Mutations in an antibody Fv against a cation transporter

The surface this Fv covers on its target, a cation transporter, takes in the N-terminus, part of a helix, and strands with exposed hydrophobic side chains, bordered by charged loops. All structures here are computed models of the complex, and the outcomes are predictions drawn from them rather than measurements.

Target: MRITLEELRASNDLVIDLLEIISLEGQHYMARLTLDGRELLLSDKRGITSLFRSSWEIQDTLATFRVRETQVVHPSAYHEMVGMEPAEIEPMRIRIQREKS

Starting Fv: VH: QVQLVQSGAEVKKPGASVKVSCKASGYTFTDYDMNWMRQAPGQGLEWMGWIIPEYGVTTYADKFQGRVTFTLDTSISTAYMELSRLRSDDTAVYYCARAVYIEEEDIIDKWGQGTLVTVSS VL: DVVMTQSPLSLPVTLGQPASISCRSSQSLVFLLGFILLHWYLQKPGQSPQLLIYLASYRFWGVPDRFSGSGSGTDFTLKISRVEAEDVGVYYCMQTVRNPYTFGQGTKLEIK

Folding the sequences together gives this model.
Amino acid sequence: MRITLEELRASNDLVIDLLEIISLEGQHYMARLTLDGRELLLSDKRGITSLFRSSWEIQDTLATFRVRETQVVHPSAYHEMVGMEPAEIEPMRIRIQREKS
Amino acid sequence: QVQLVQSGAEVKKPGASVKVSCKASGYTFTDYDMNWMRQAPGQGLEWMGWIIPEYGVTTYADKFQGRVTFTLDTSISTAYMELSRLRSDDTAVYYCARAVYIEEEDIIDKWGQGTLVTVSS
Amino acid sequence: DVVMTQSPLSLPVTLGQPASISCRSSQSLVFLLGFILLHWYLQKPGQSPQLLIYLASYRFWGVPDRFSGSGSGTDFTLKISRVEAEDVGVYYCMQTVRNPYTFGQGTKLEIK
Repeated sequence: MRITLEELRASNDLVIDLLEIISLEGQHYMARLTLDGRELLLSDKRGITSLFRSSWEIQDTLATFRVRETQVVHPSAYHEMVGMEPAEIEPMRIRIQREKS
Repeated sequence: QVQLVQSGAEVKKPGASVKVSCKASGYTFTDYDMNWMRQAPGQGLEWMGWIIPEYGVTTYADKFQGRVTFTLDTSISTAYMELSRLRSDDTAVYYCARAVYIEEEDIIDKWGQGTLVTVSS
Repeated sequence: DVVMTQSPLSLPVTLGQPASISCRSSQSLVFLLGFILLHWYLQKPGQSPQLLIYLASYRFWGVPDRFSGSGSGTDFTLKISRVEAEDVGVYYCMQTVRNPYTFGQGTKLEIK
């Protein structure tokens, strides 16, 4: 469920089907990649999720890759989910247009 | 000692919902991703998806998208799976299972004891 | 979906004899950097599954060295060099190369 930038950069002919820029508390962001039907969290080589300061930083970091679709995702706050019916908790998704579509 | 302790067996009618809990102990809950699987009686295993405990981020198998919800409460190291609009073919033992990071890959290494959910009219 | 096909589905074995279980995938399980995303689990009677082999050939911590995994691409084998009574159960191969992650049908190993 995790992938490093080193692994991504070493791969030939890589296509990222979906890039999800996930908004976290404290103005941090993380990236989830869908690669050929597999969902992978961008992480370091220790398996720790890579954190970014902005959605732009993630897009810039991945700018050299083919990305079919990019979304910004705002999941529900973790603590608030305890008091809610599970079916009522939906992440907000905003599709991002790249400079060249 | 790593343990995943699940809630007890449930009997439900078609159309109802079920919520299974999975309490983790013996490790730092937020450091490991949690998976959910099920096994129909006398049958093979089926993967339902995963959740990241630290951030609450989920991935569902398409078959369950729109019917399943994974949630968690990190204050008590507990993960939850809720399946709605139950059908008779949802009768199964449901498992939580954690993933560890080994050889630069996430590997499912520890399973809960399972929770039997029976859906009958 | 990636279809995982195990053979045989039922495997009666005499104690102390070798056993071999085949798993075939409908698609290659080789992922980025040559990793083979194929894993083997044992479900003993009345228990939840336990990890035996990960990434086709690596034994998990605490698994006896009589268990070995091999294969590449779409064809994989789990071998037990000398079957013991504690090895009874259902063996599953699992792929994690593509959502949904899928399991083989299972191979029930029994002592004859």

Numbering is sequential along each chain. Antibody residues carry VH or VL, and unprefixed residues belong to the target. At the outset, CDR-H2 lies across the strands, CDR-H3 meets M1 and R2, CDR-L1 reaches the helix, and CDR-L3 follows D36 to E39. Each variant is built on the running best and compared with it.

1. VH I52F is predicted to be tolerated, leaving the starting Fv as the running best. In CDR-H2, isoleucine rests against L41, while phenylalanine also reaches R2. Hydrogen bonds appear from the VH D31 backbone to R2 and from VH D33 to the M1 backbone, but VH D106 loses its packing against R2, so gains and losses may cancel.

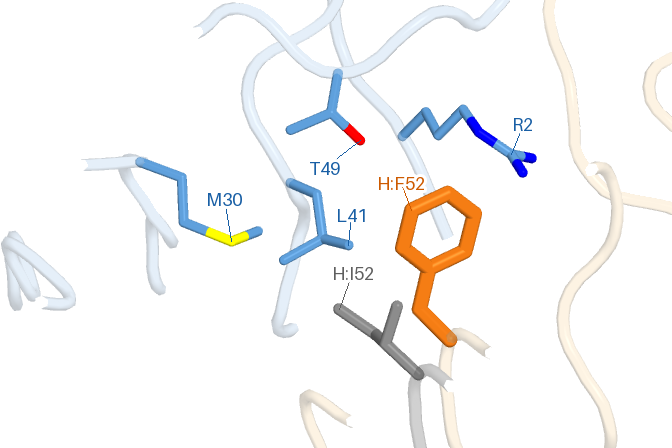
VH I52F near R2, M30, L41 and T49, with the old side chain gray, the new one orange and target residues blue. These views use one predicted model apiece and draw its polar contacts as dashes; a bond that most other predictions lack is treated as absent in the text.

2. VH D106K is predicted to be severely damaging. This CDR-H3 aspartate lies against M1 and R2, forming both a salt bridge to R2 and a hydrogen bond to its backbone. The lysine variant gives no reliable model of the complex, but a positive charge facing arginine is a plausible cause.

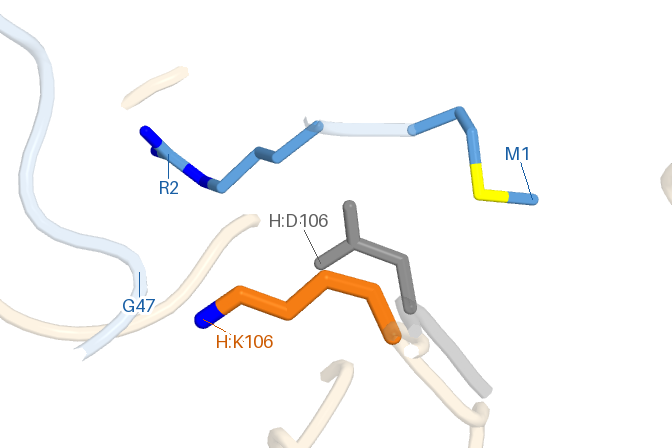
VH D106K beside M1, R2 and G47.

3. VL R98N comes out neutral in the prediction and is not kept. The CDR-L3 arginine touches D36 and G37 and forms a salt bridge with D36. Asparagine retains only the hydrogen bond to the D36 backbone, which suggests that this charge pair is dispensable.

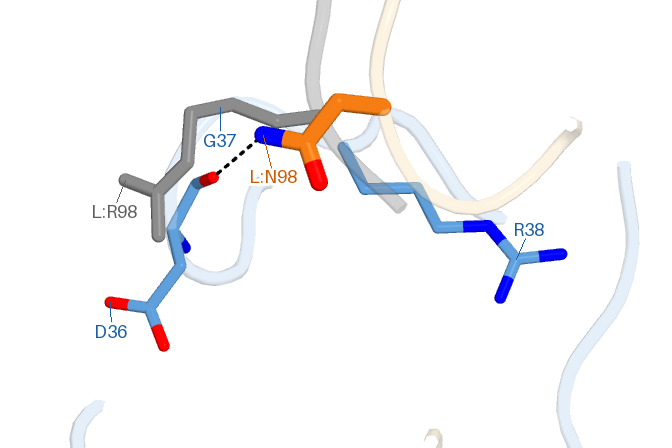
VL R98N alongside D36, G37 and R38.

4. For VH Y55D/VL F31Y, the predicted damage is large. VH Y55 covers L24, M30, T49 and L51, while VL F31 sits against L35, R38 and L40. The variant cannot be placed on the target with confidence. Burying a carboxylate or an extra hydroxyl in these largely hydrophobic patches could be costly, and either mutation may be responsible.

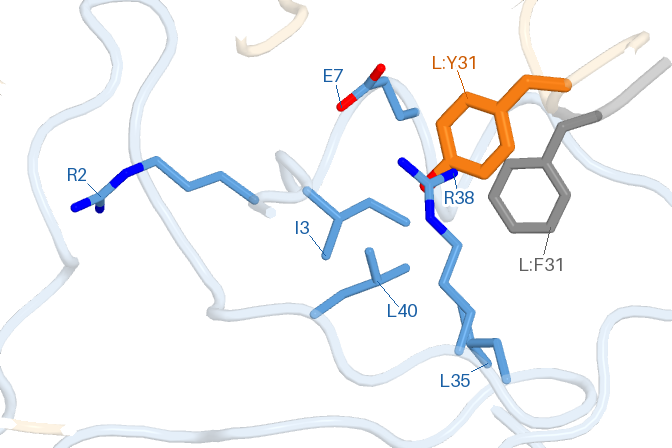
VL F31Y among target residues including I3, L35, R38 and L40.

5. VH D33F is predicted to be strongly advantageous and becomes the running best. The CDR-H1 aspartate offered a salt bridge to R2. Phenylalanine instead nestles against M1, R2 and L41, and VH A99 now touches M1 too. Covering methionine, leucine and the aliphatic stem of arginine is apparently worth more here than pairing charges.

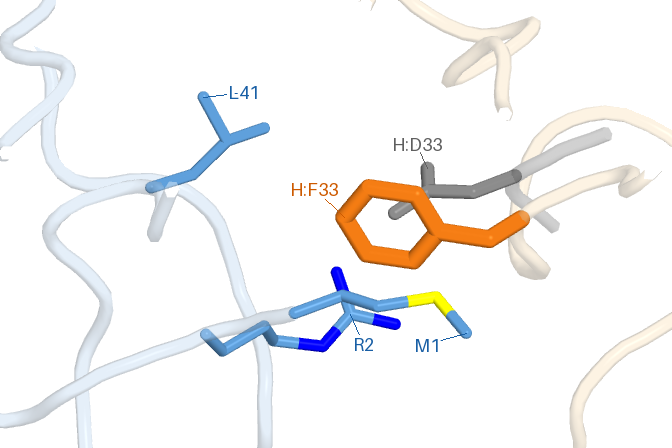
VH D33F with M1, R2 and L41.

6. VH T59N/VH I108L is damaging in the prediction. In CDR-H2, asparagine trades the threonine's hydrogen bond to R32 for one to E39. In CDR-H3, leucine only grazes M1, where isoleucine lay against it. VH D106 also loses its packing and salt bridge with R2. A looser hold on the N-terminus could explain the result, though the two mutations are not separated.

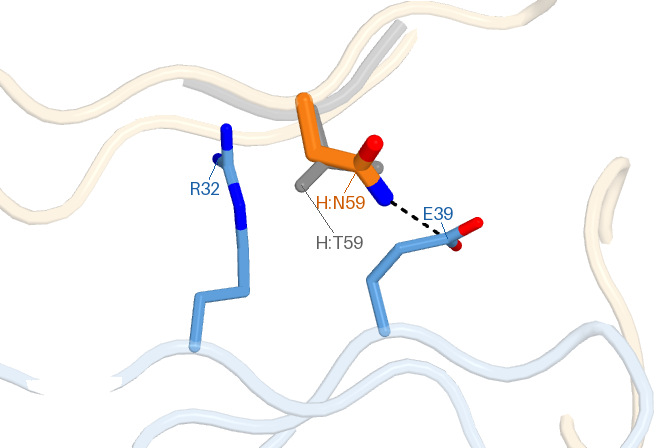
VH T59N near R32 and E39.

7. VH N35S is predicted to be damaging. The CDR-H1 asparagine touches M1, whereas the shorter serine makes no consistent target contact. Packing of VH A99 against M1 and VH W50 against E39 disappears, as does the hydrogen bond from VH D106 to the R2 backbone. The asparagine probably helps position its neighbours.

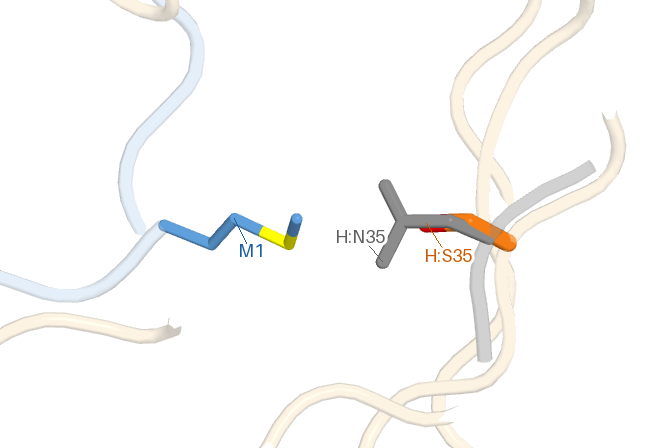
VH N35S next to M1.

8. With VH Y32N/VL F35K, the predicted effect is advantageous, and both mutations join the running best. In CDR-L1, phenylalanine only brushed E7, whereas lysine forms a salt bridge with it. VH Y101 also gains contact with K45. Neither residue at VH position 32 engages the target consistently, so the new charge pair is an attractive explanation, but no variant isolates it.

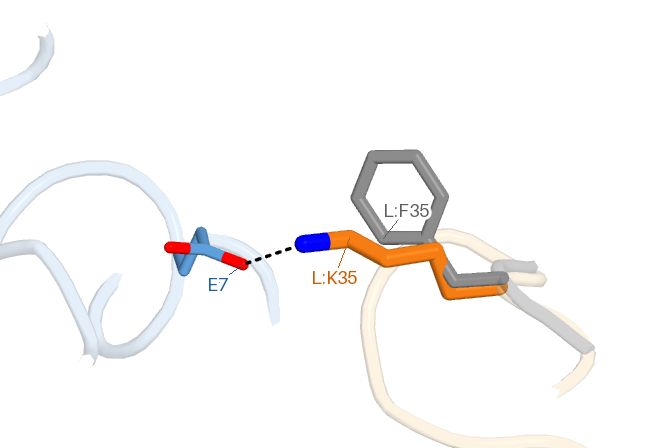
VL F35K beside E7.

9. VH F33S/VL T96R is predicted to be highly damaging. Serine gives up the ring's contacts with M1, R2 and L41, and VH W50, VH V57 and VH A99 each lose some packing. In CDR-L3, arginine preserves the threonine's backbone hydrogen bond to R38. Losing the ring fits the lesson of variant 5, although the bulky arginine may contribute.

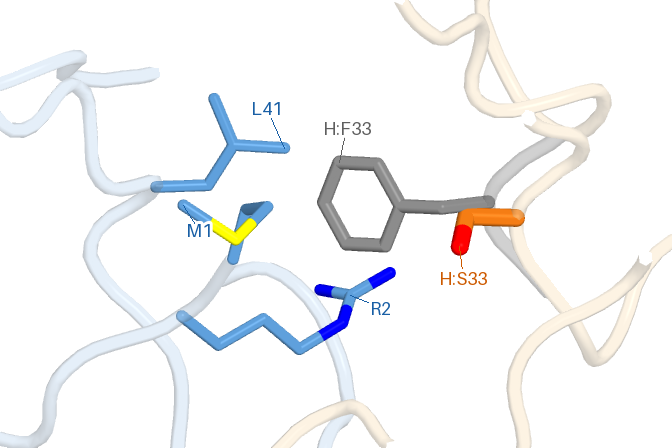
VH F33S with M1, R2 and L41.

10. The prediction for VH Y55I is that it is damaging. Isoleucine still meets L24 and M30 but misses T49 and L51. Hydrophobicity alone seems insufficient at this CDR-H2 position, where a broad, flat ring can span the whole patch.

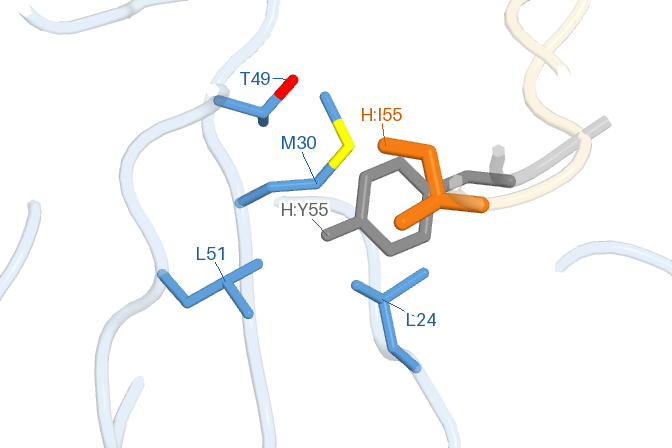
VH Y55I near L24, M30, T49 and L51.

11. VL N99T brings severe predicted damage. The backbone hydrogen bond between this CDR-L3 position and G37 survives, and threonine adds a bond to the G37 backbone, but the asparagine's hydrogen bond and packing with E39 vanish. VH T59 picks up a hydrogen bond to E39 without rescuing the variant, so the amide's reach and geometry probably matter.

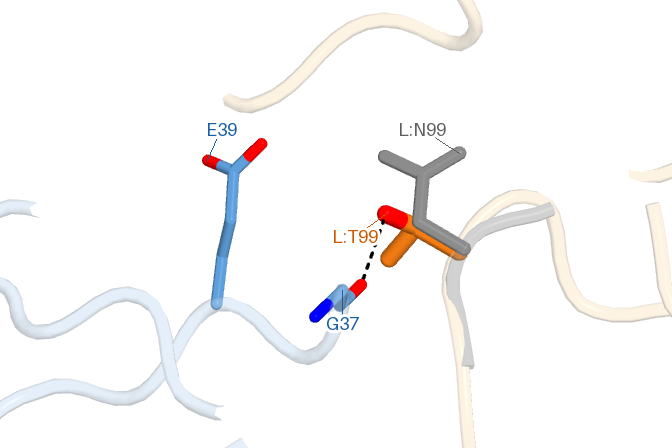
VL N99T beside G37 and E39.

12. VH F33W is predicted to be strongly damaging. Tryptophan touches M1, R2 and L41 just as phenylalanine does, but VH W50 loses its contacts with M1, E39 and L41. The larger ring seems to crowd out its neighbour, implying a size limit at this hydrophobic site.

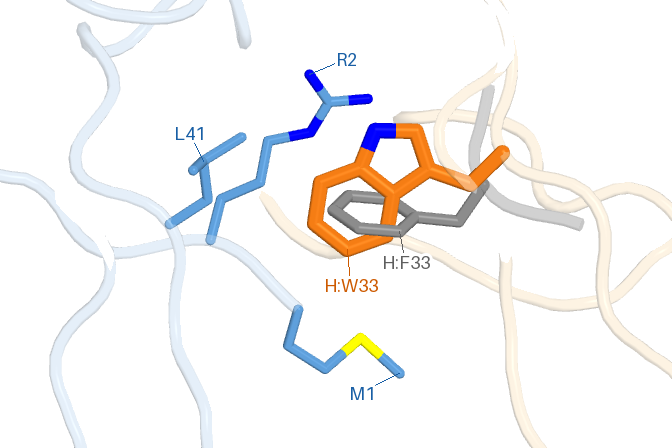
VH F33W with M1, R2 and L41.

13. VH E104R is tolerated, with no clear predicted change, and the running best stays. The CDR-H3 glutamate sits near the similarly charged E7. Arginine forms a salt bridge with E6 but approaches K45, perhaps exchanging one repulsion for another.

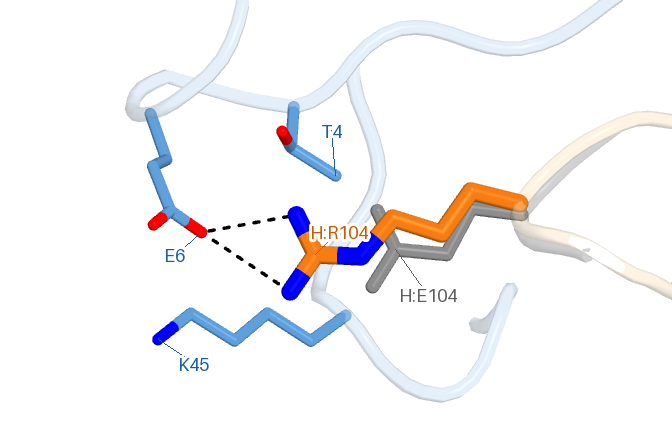
VH E104R near T4, E6 and K45.

14. VL Y101I is predicted to be damaging. This CDR-L3 tyrosine only skims M1 and E39, and isoleucine skims M1 alone, so direct contacts explain little. However, VH W50 and VH T59 both stop packing against E39, hinting that the ring supports CDR-H2 from across the VH–VL interface.

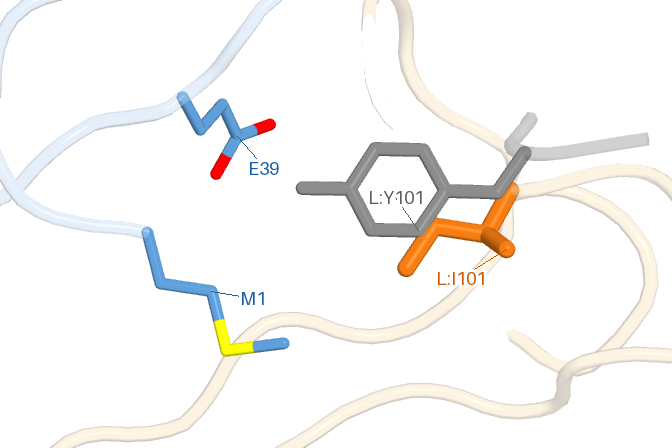
VL Y101I beside M1 and E39.

15. VH I52F, now on the updated running best, is predicted to be advantageous and is kept. Both side chains rest against L41, but with phenylalanine VH V57 gains contact with R32 and the VH D31 backbone bonds to R2. That bond also appears in variants 1 and 13 without a net benefit, so it is unlikely to be the whole reason. The new ring may fit better alongside VH F33, which shares L41, though VH Y32N/VL F35K has also arrived since variant 1.

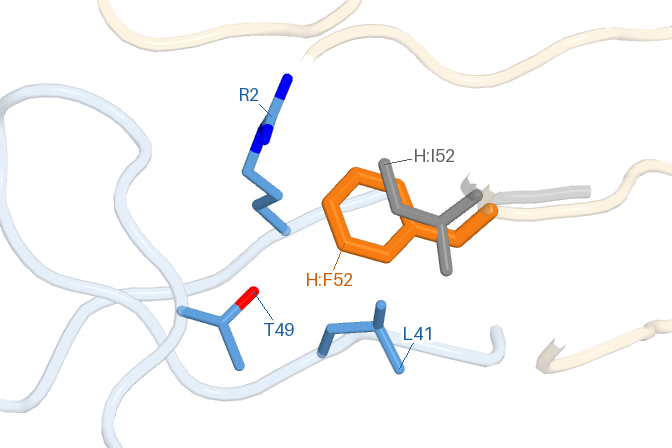
VH I52F near R2, L41 and T49.

The best design overall carries VH Y32N/VH D33F/VH I52F/VL F35K and has a large predicted advantage over the start.

Final Fv: VH: QVQLVQSGAEVKKPGASVKVSCKASGYTFTDNFMNWMRQAPGQGLEWMGWIFPEYGVTTYADKFQGRVTFTLDTSISTAYMELSRLRSDDTAVYYCARAVYIEEEDIIDKWGQGTLVTVSS VL: DVVMTQSPLSLPVTLGQPASISCRSSQSLVFLLGKILLHWYLQKPGQSPQLLIYLASYRFWGVPDRFSGSGSGTDFTLKISRVEAEDVGVYYCMQTVRNPYTFGQGTKLEIK

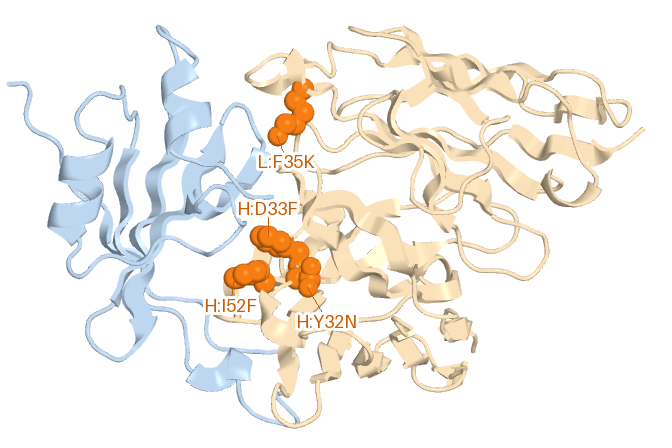
The final complex, with the target pale blue, the Fv pale orange and side chains that differ from the start as orange spheres.

Against this target, the predictions favor a snug hydrophobic fit around M1, R2 and L41. That means phenylalanine at VH 33, where aspartate and tryptophan both fare much worse, and in the final background phenylalanine at VH 52, with room left for VH W50. They also favor an acid at VH 106 facing R2, a broad aromatic at VH 55 over the strands, and asparagine at VL 99 reaching E39. Lysine at VL 35 suits E7, though its support comes from a double mutation.

The changes to avoid are reversing the charge at VH 106, overfilling the site beside M1, and trimming apparent supports such as VH N35 and VL Y101. VL 98 and VH 104 look more permissive, each accepting a change of charge with little predicted effect.